Mutations of an antibody Fv against an HPr domain-containing protein

The site on this HPr domain-containing protein posed a mixed chemical problem. Small alanines and bulkier isoleucines lay among charged, mostly acidic side chains, so a binder had to cover nonpolar surface while accommodating the charges around it. All structures and outcomes described here were computed, and however reasonable they look, none was measured.

Target sequence: MANANNAAIVEISQTANKFRSSIVLQYDNKYIDVKSILGLFTTLLTTSNYDLHVHGPDAEEAKAAMAEVFQKHGLTINSIQD

Starting Fv: VH: EVQLQESGPSLVKPSQTLSLTCSVTGDPVTKRRVSWIRKFPGNKLEYMGYIDYEGDTYYHPSLKSRISITRDTSKNQYYLQLNSVTTEDTATYYCASRGLSVWGAGTTVTVSS VL: DIVLTQSPATLSVTPGDSVSLSCRASQSVGMRLHWYQQKSHESPRLLIKYATLRASGIPSRFSGSGSGTDFTLSINSVETEDFGMYFCQQSNTPLTTFGGGTKLEIK

Structure prediction before any mutation:
Amino acid sequence: MANANNAAIVEISQTANKFRSSIVLQYDNKYIDVKSILGLFTTLLTTSNYDLHVHGPDAEEAKAAMAEVFQKHGLTINSIQD
Amino acid sequence: EVQLQESGPSLVKPSQTLSLTCSVTGDPVTKRRVSWIRKFPGNKLEYMGYIDYEGDTYYHPSLKSRISITRDTSKNQYYLQLNSVTTEDTATYYCASRGLSVWGAGTTVTVSS
Amino acid sequence: DIVLTQSPATLSVTPGDSVSLSCRASQSVGMRLHWYQQKSHESPRLLIKYATLRASGIPSRFSGSGSGTDFTLSINSVETEDFGMYFCQQSNTPLTTFGGGTKLEIK
């Protein structure tokens, strides 16, 4: 079986790196840079309570891309906000 | 907190140019995609166009011969100009930002002789 | 142009009822479908973004579902402040379009 968590982490990081905006995952009072593949590996993507914070000049495009890539991998976003 | 407010004339005569200003306050980012939307009598919403972060514009195809969206980033203001108006342009005009999550209060413009 | 068709045009309900509002797109918009509420003399208020995500401060009785061409806004146990117009909006193309709206009114 393919490691779906690894594939998700790579695609999420690659997608985030297309944008100039900062993209931050909040989990249990921790803030993880979504552009950092190492940061994502240290965060368990097995919960359904991901909060994303997106700030920058292309933030709306980045939010849309994040919603799509998380949905593609069956990951549930609780909120996306600035 | 971010606030948008439209300003401009409430009455414009046919064939004249409608000019509106969208003033943004409380936003530390001075370059955003800002959209203009209008609501006709009868509750129909029409997306008119936008100016994006880099200053590039997009206009509704039915308006592109008459519309101009511009900005002054030093004032955090965005402008709508609609030339050669007719009574069909009577509407409430809104500016909006942040993926249409933040809207101005709207300004009602009547086109009448 | 992507045409969004909302149905029904009017829903007459009693507070406490649960309702579903439909929005159908003429071609796929993926998850780029958003829901707004507009009360008389107010600006549109974003309720649901990206088909399923509640906007900040929106009560949990509002929920969205669907993808592609068929979308639903659900209101569980309608409250008196919920009466007004509801619009869907797609952002899949540069020419953003809105649905014609559904009026939610008291029976």

HC and LC denote the binder's heavy and light chains, each numbered sequentially. Every step was made from, and compared with, the best design so far, called the incumbent.

The first step changed LC Leu53, a CDR-L2 residue resting on target Ile77 and Ile80, to Ile. The modelled interface improved, and this became the incumbent. Ile53 kept both contacts and added target Ser79, suggesting that earlier branching suited this nonpolar patch.

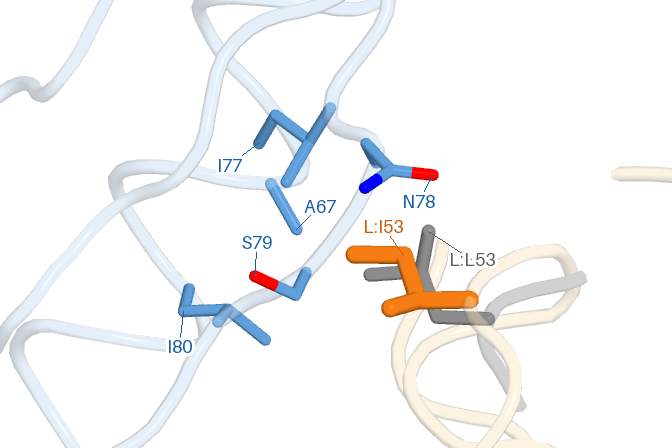
LC Leu53 to Ile near target Ile77, Ser79 and Ile80, with the old side chain gray, the new one orange and the target blue. These views use one predicted model apiece and draw its polar contacts as dashes; the discussion ignores those that don't recur across predictions.

Next, HC Arg98 to Trp in CDR-H3 was paired with LC Lys49 to Leu in the framework. The arginine had formed a salt bridge with target Asp82, while the lysine touched target Ile80 and hydrogen-bonded to its backbone. Predicted binding was weaker. No reliable pose emerged, perhaps because two positive charges had been removed near the target's acidic C-terminus.

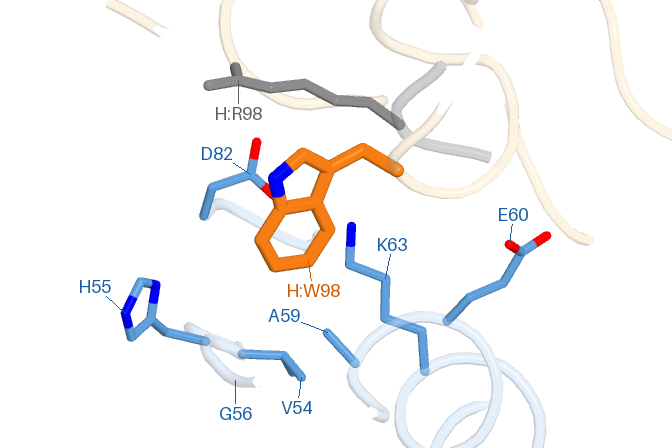
HC Arg98 to Trp near target Glu60, Lys63 and Asp82.

LC Met31, in CDR-L1, lay against Glu68 and Gln71 of the target helix and was changed to Ile. The mutation was expected to help and was carried forward. Ile31 also reached target Ala67, so its compact, branched shape probably fitted the helix more closely.

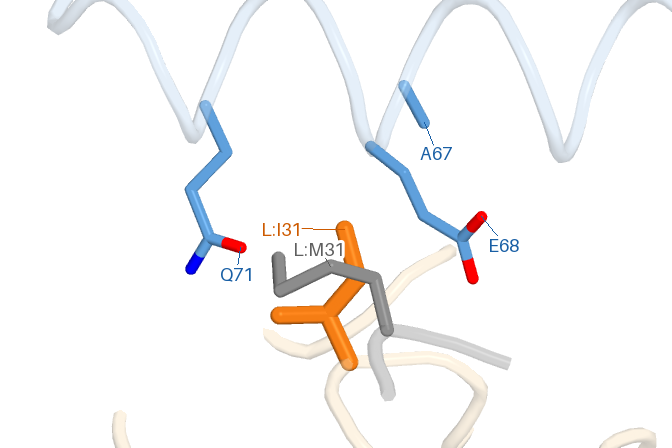
LC Met31 to Ile beside target Ala67, Glu68 and Gln71.

The fourth step combined HC Gly99 to Asp with LC Arg54 to Tyr. The glycine's backbone had hydrogen-bonded to target Glu60, and the arginine only grazed target Asn78. The modelled interface deteriorated. Asp99 gained a salt bridge to target Lys63 but sat close to Glu60, and HC Arg98 lost target Asp82. Repulsion between the acids may have contributed, although Tyr54, which merely brushed the target, could not be excluded.

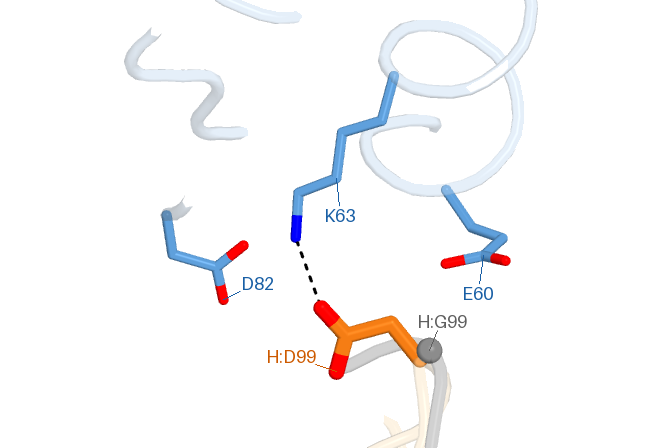
HC Gly99 to Asp among target Glu60, Lys63 and Asp82.

HC Tyr53 to Ile was then tried with LC Ile53 to Ser. The CDR-H2 tyrosine had covered target Pro57, and the isoleucine target Ile77 and Ile80. Together they gave weaker predicted binding. The pose shifted, leaving HC Ile53 without a lasting contact and LC Ser53 against target Gln81, hydrogen-bonded to the Ile80 backbone. New polar contacts apparently did not repay the lost nonpolar packing.

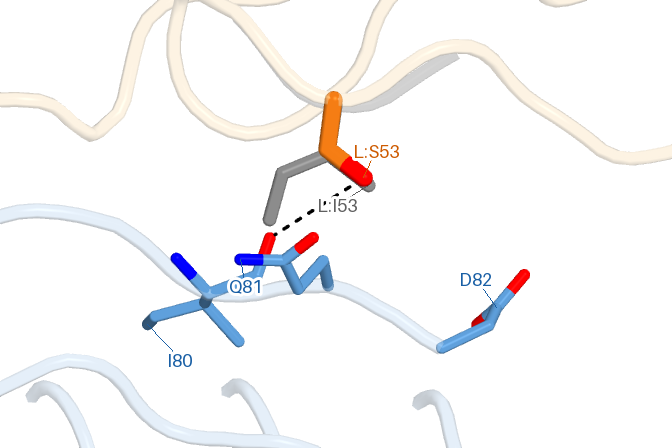
LC Ile53 to Ser near target Ile80, Gln81 and Asp82, with the old binder laid onto the new pose.

LC Ile31, which spanned target Ala67, Glu68 and Gln71, was changed to Ala. This was expected to hurt greatly. Ala31 made only a glancing contact with Gln71, indicating that a methyl group was too small to cover the helix.

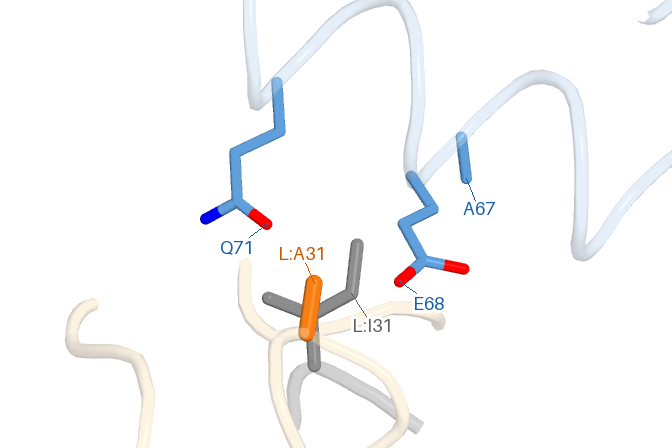
LC Ile31 to Ala beside target Ala67, Glu68 and Gln71.

HC Thr30 to Ser altered a CDR-H1 residue with no consistent target contact. Predicted binding stayed about the same, and the incumbent stood. The serine was equally uninvolved, which probably explained the tolerance.

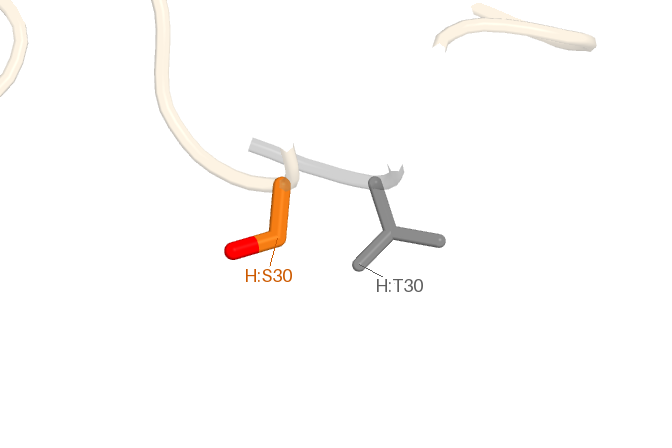
HC Thr30 to Ser, with no target residue near enough to draw.

The eighth step joined LC Tyr50 to Ala with LC Ile53 to Asn. The CDR-L2 tyrosine had lain across target Lys63, Ala64, Ala67 and Ile80 and hydrogen-bonded to the Ala64 backbone, while the isoleucine met target Ile77 and Ile80. The modelled interface deteriorated sharply. The variant could not be placed with confidence, plausibly because much of its nonpolar contact surface was gone, though the two effects were inseparable.

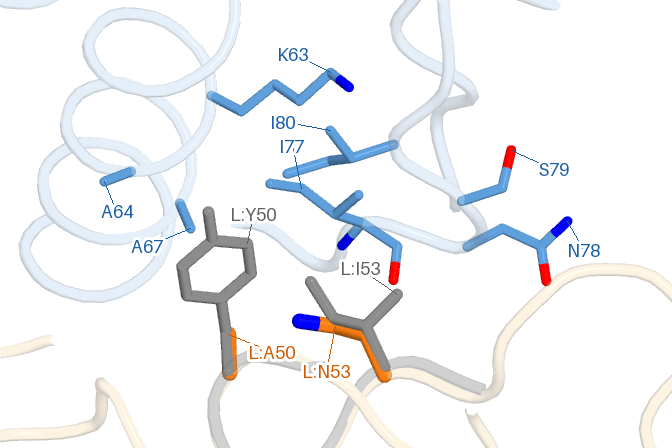
LC Tyr50 to Ala and LC Ile53 to Asn, laid onto the earlier pose near target Lys63, Ala64, Ala67, Ile77 and Ile80.

LC Ile53 to Lys changed only the residue seated on target Ile77 and Ile80. Predicted binding was far weaker, again with no dependable pose. A charge probably fitted poorly against these isoleucines, consistent with the serine and asparagine variants.

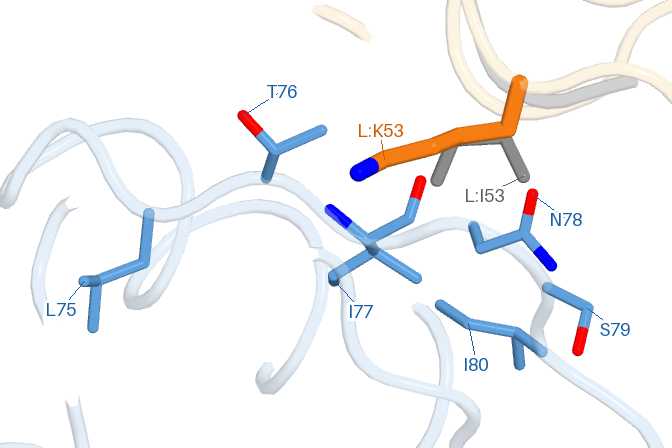
LC Ile53 to Lys, laid onto the earlier pose near target Ile77, Ser79 and Ile80.

LC Ile31 to Leu exchanged the side chain on target Ala67, Glu68 and Gln71 for its isomer. The exchange was expected to hurt. Like the original methionine, Leu31 touched Glu68 and Gln71 but missed Ala67. Shape therefore seemed to matter as well as size, since only isoleucine reached that alanine.

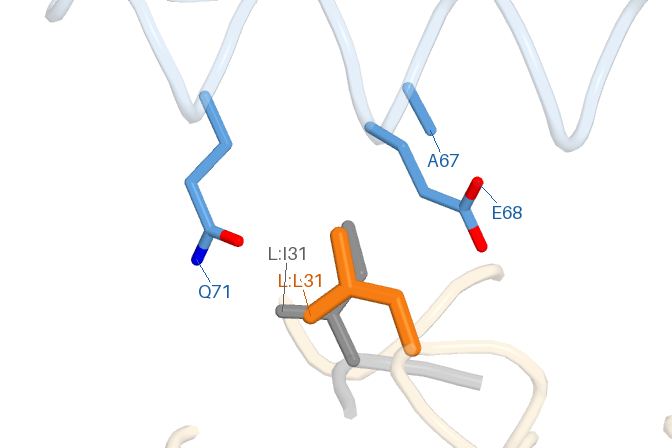
LC Ile31 to Leu beside target Ala67, Glu68 and Gln71.

LC Arg54 to Leu was combined with LC Leu95 to Pro in CDR-L3. The arginine had skimmed target Asn78, and Leu95 had no regular contact. The modelled interface deteriorated. Neither new residue engaged the target, and HC Arg98 no longer packed against target Asp82. The contacts offered no clear explanation, although proline might have altered the loop's shape.

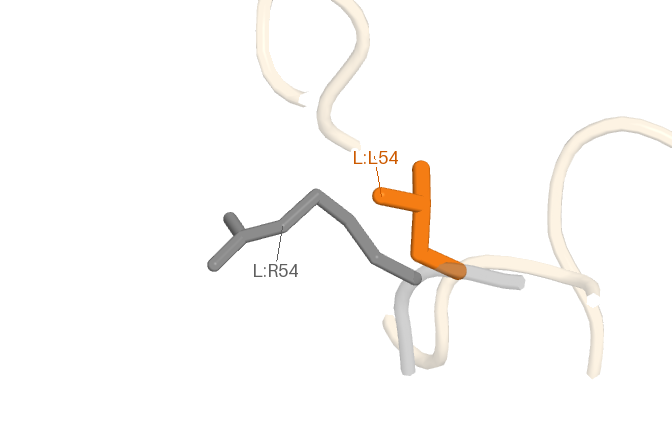
LC Arg54 to Leu, with no target residue within drawing range.

The twelfth step introduced LC Gly30 to Ser and LC Lys49 to Arg, neither of which held a steady contact in the incumbent. Predicted binding was stronger, and both mutations were kept. Ser30 hydrogen-bonded to target Glu68. Arg49 lay against target Ile80 and formed a salt bridge with target Asp82, while HC Arg32 and HC Arg98 lost theirs to that aspartate. The new interactions apparently outweighed these losses and Arg49's proximity to the positive target Lys63, but neither mutation could be credited alone.

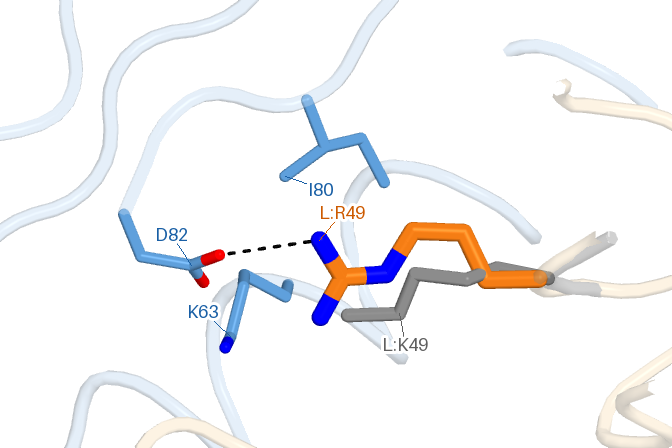
LC Lys49 to Arg among target Lys63, Ile80 and Asp82.

LC Arg54 to Leu was next paired with LC Pro94 to Thr. The arginine was still at the fringe of target Asn78, and the CDR-L3 proline made no sustained contact. The modelled interface was essentially unchanged, so neither was adopted. Leu54 grazed Asn78 and Thr94 stayed clear. This pointed to LC Pro95 as the likelier liability in the earlier pairing, although the incumbent had since changed.

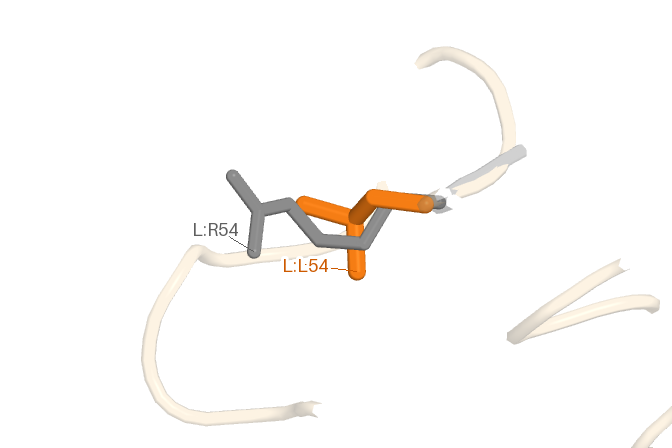
LC Arg54 to Leu, with no target residue close enough to show.

HC Arg33 to Gly accompanied LC Ile31 to Leu. The CDR-H1 arginine had rested against target Glu60, and the isoleucine against target Ala67, Glu68 and Gln71. The pair was expected to hurt severely. Gly33 lost its contact and Leu31 again missed Ala67. The salt bridge from HC Glu54 to target Arg20 and the hydrogen bond from HC Gly99 to Glu60 also disappeared. Leu31 alone had cost less in an earlier incumbent, so removing the arginine probably added to the damage.

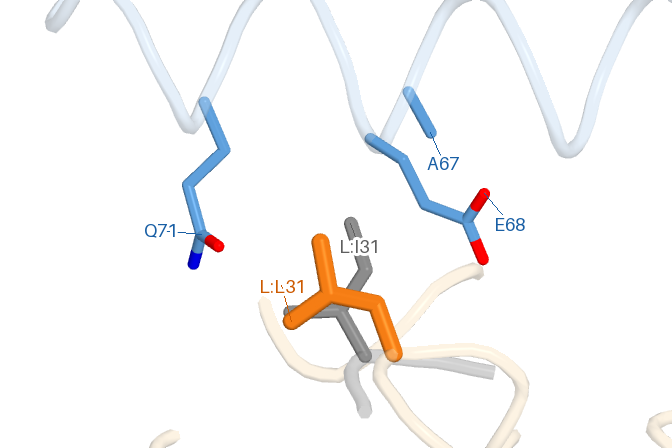
LC Ile31 to Leu next to target Ala67, Glu68 and Gln71.

LC Arg32 to Pro was tried with LC Tyr50 to Glu. The arginine had touched target Ala64 and formed a salt bridge with target Glu68, while the tyrosine covered target Lys63, Ala64, Ala67 and Ile80. Much weaker binding was predicted, without a credible pose. Losing the salt bridge and the ring, and bringing a negative charge toward an acidic helix, could each have contributed.

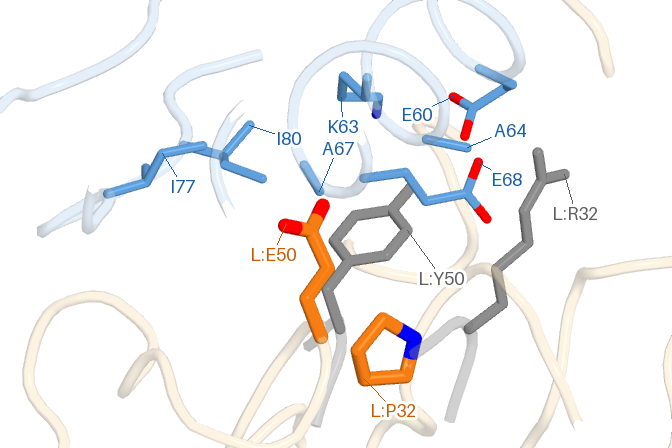
LC Arg32 to Pro and LC Tyr50 to Glu, laid onto the earlier pose near target Lys63, Ala64, Ala67, Glu68 and Ile80.

LC Pro94, which had no stable target contact, was changed to Thr on its own. Predicted binding scarcely moved, and the incumbent remained. Thr94 also stayed off the target, as expected of a peripheral position.

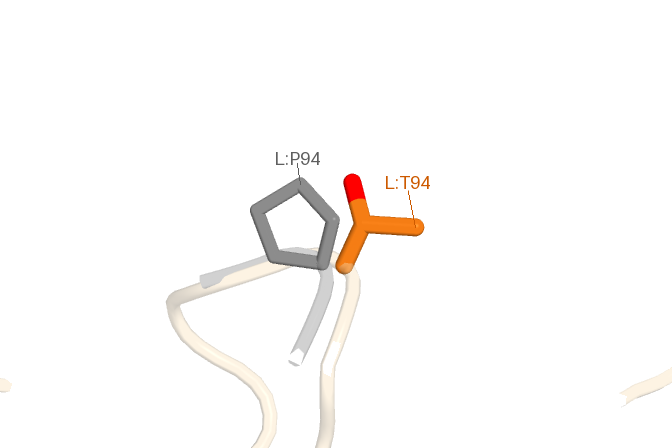
LC Pro94 to Thr, with no target residue nearby to draw.

The best design came from the twelfth step and carried LC Gly30 to Ser, Met31 to Ile, Lys49 to Arg and Leu53 to Ile. Its predicted binding was far stronger than that of the starting Fv, although confidence in the modelled interface was only moderate.

Final Fv: VH: EVQLQESGPSLVKPSQTLSLTCSVTGDPVTKRRVSWIRKFPGNKLEYMGYIDYEGDTYYHPSLKSRISITRDTSKNQYYLQLNSVTTEDTATYYCASRGLSVWGAGTTVTVSS VL: DIVLTQSPATLSVTPGDSVSLSCRASQSVSIRLHWYQQKSHESPRLLIRYATIRASGIPSRFSGSGSGTDFTLSINSVETEDFGMYFCQQSNTPLTTFGGGTKLEIK

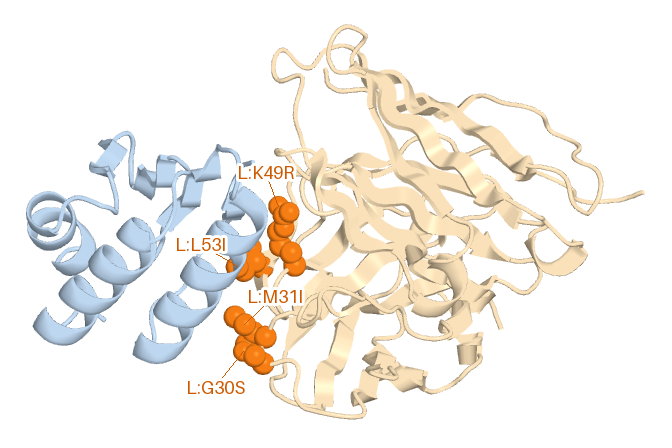
The final complex, with the target pale blue, the binder pale orange and side chains that differ from the start as orange spheres.

The predictions favored a nonpolar LC center, with isoleucine at 31 on target Ala67, isoleucine at 53 on target Ile77 and Ile80, and tyrosine at 50 across the helix, although the tyrosine was only replaced in paired mutations. Around it they favored partners for the target's acids: LC Ser30 and LC Arg32 for Glu68, LC Arg49 and HC Arg98 near Asp82, and HC Arg33 and the HC Gly99 backbone at Glu60. HC Tyr53 on target Pro57 and HC Glu54 opposite target Arg20 completed the interface. They disfavored smaller or differently shaped side chains at LC 31 and lysine at LC 53. Less certainly, they argued against other polar residues at LC 53, proline at LC 95, removal of interface arginines, and new negative charges near the target's glutamates.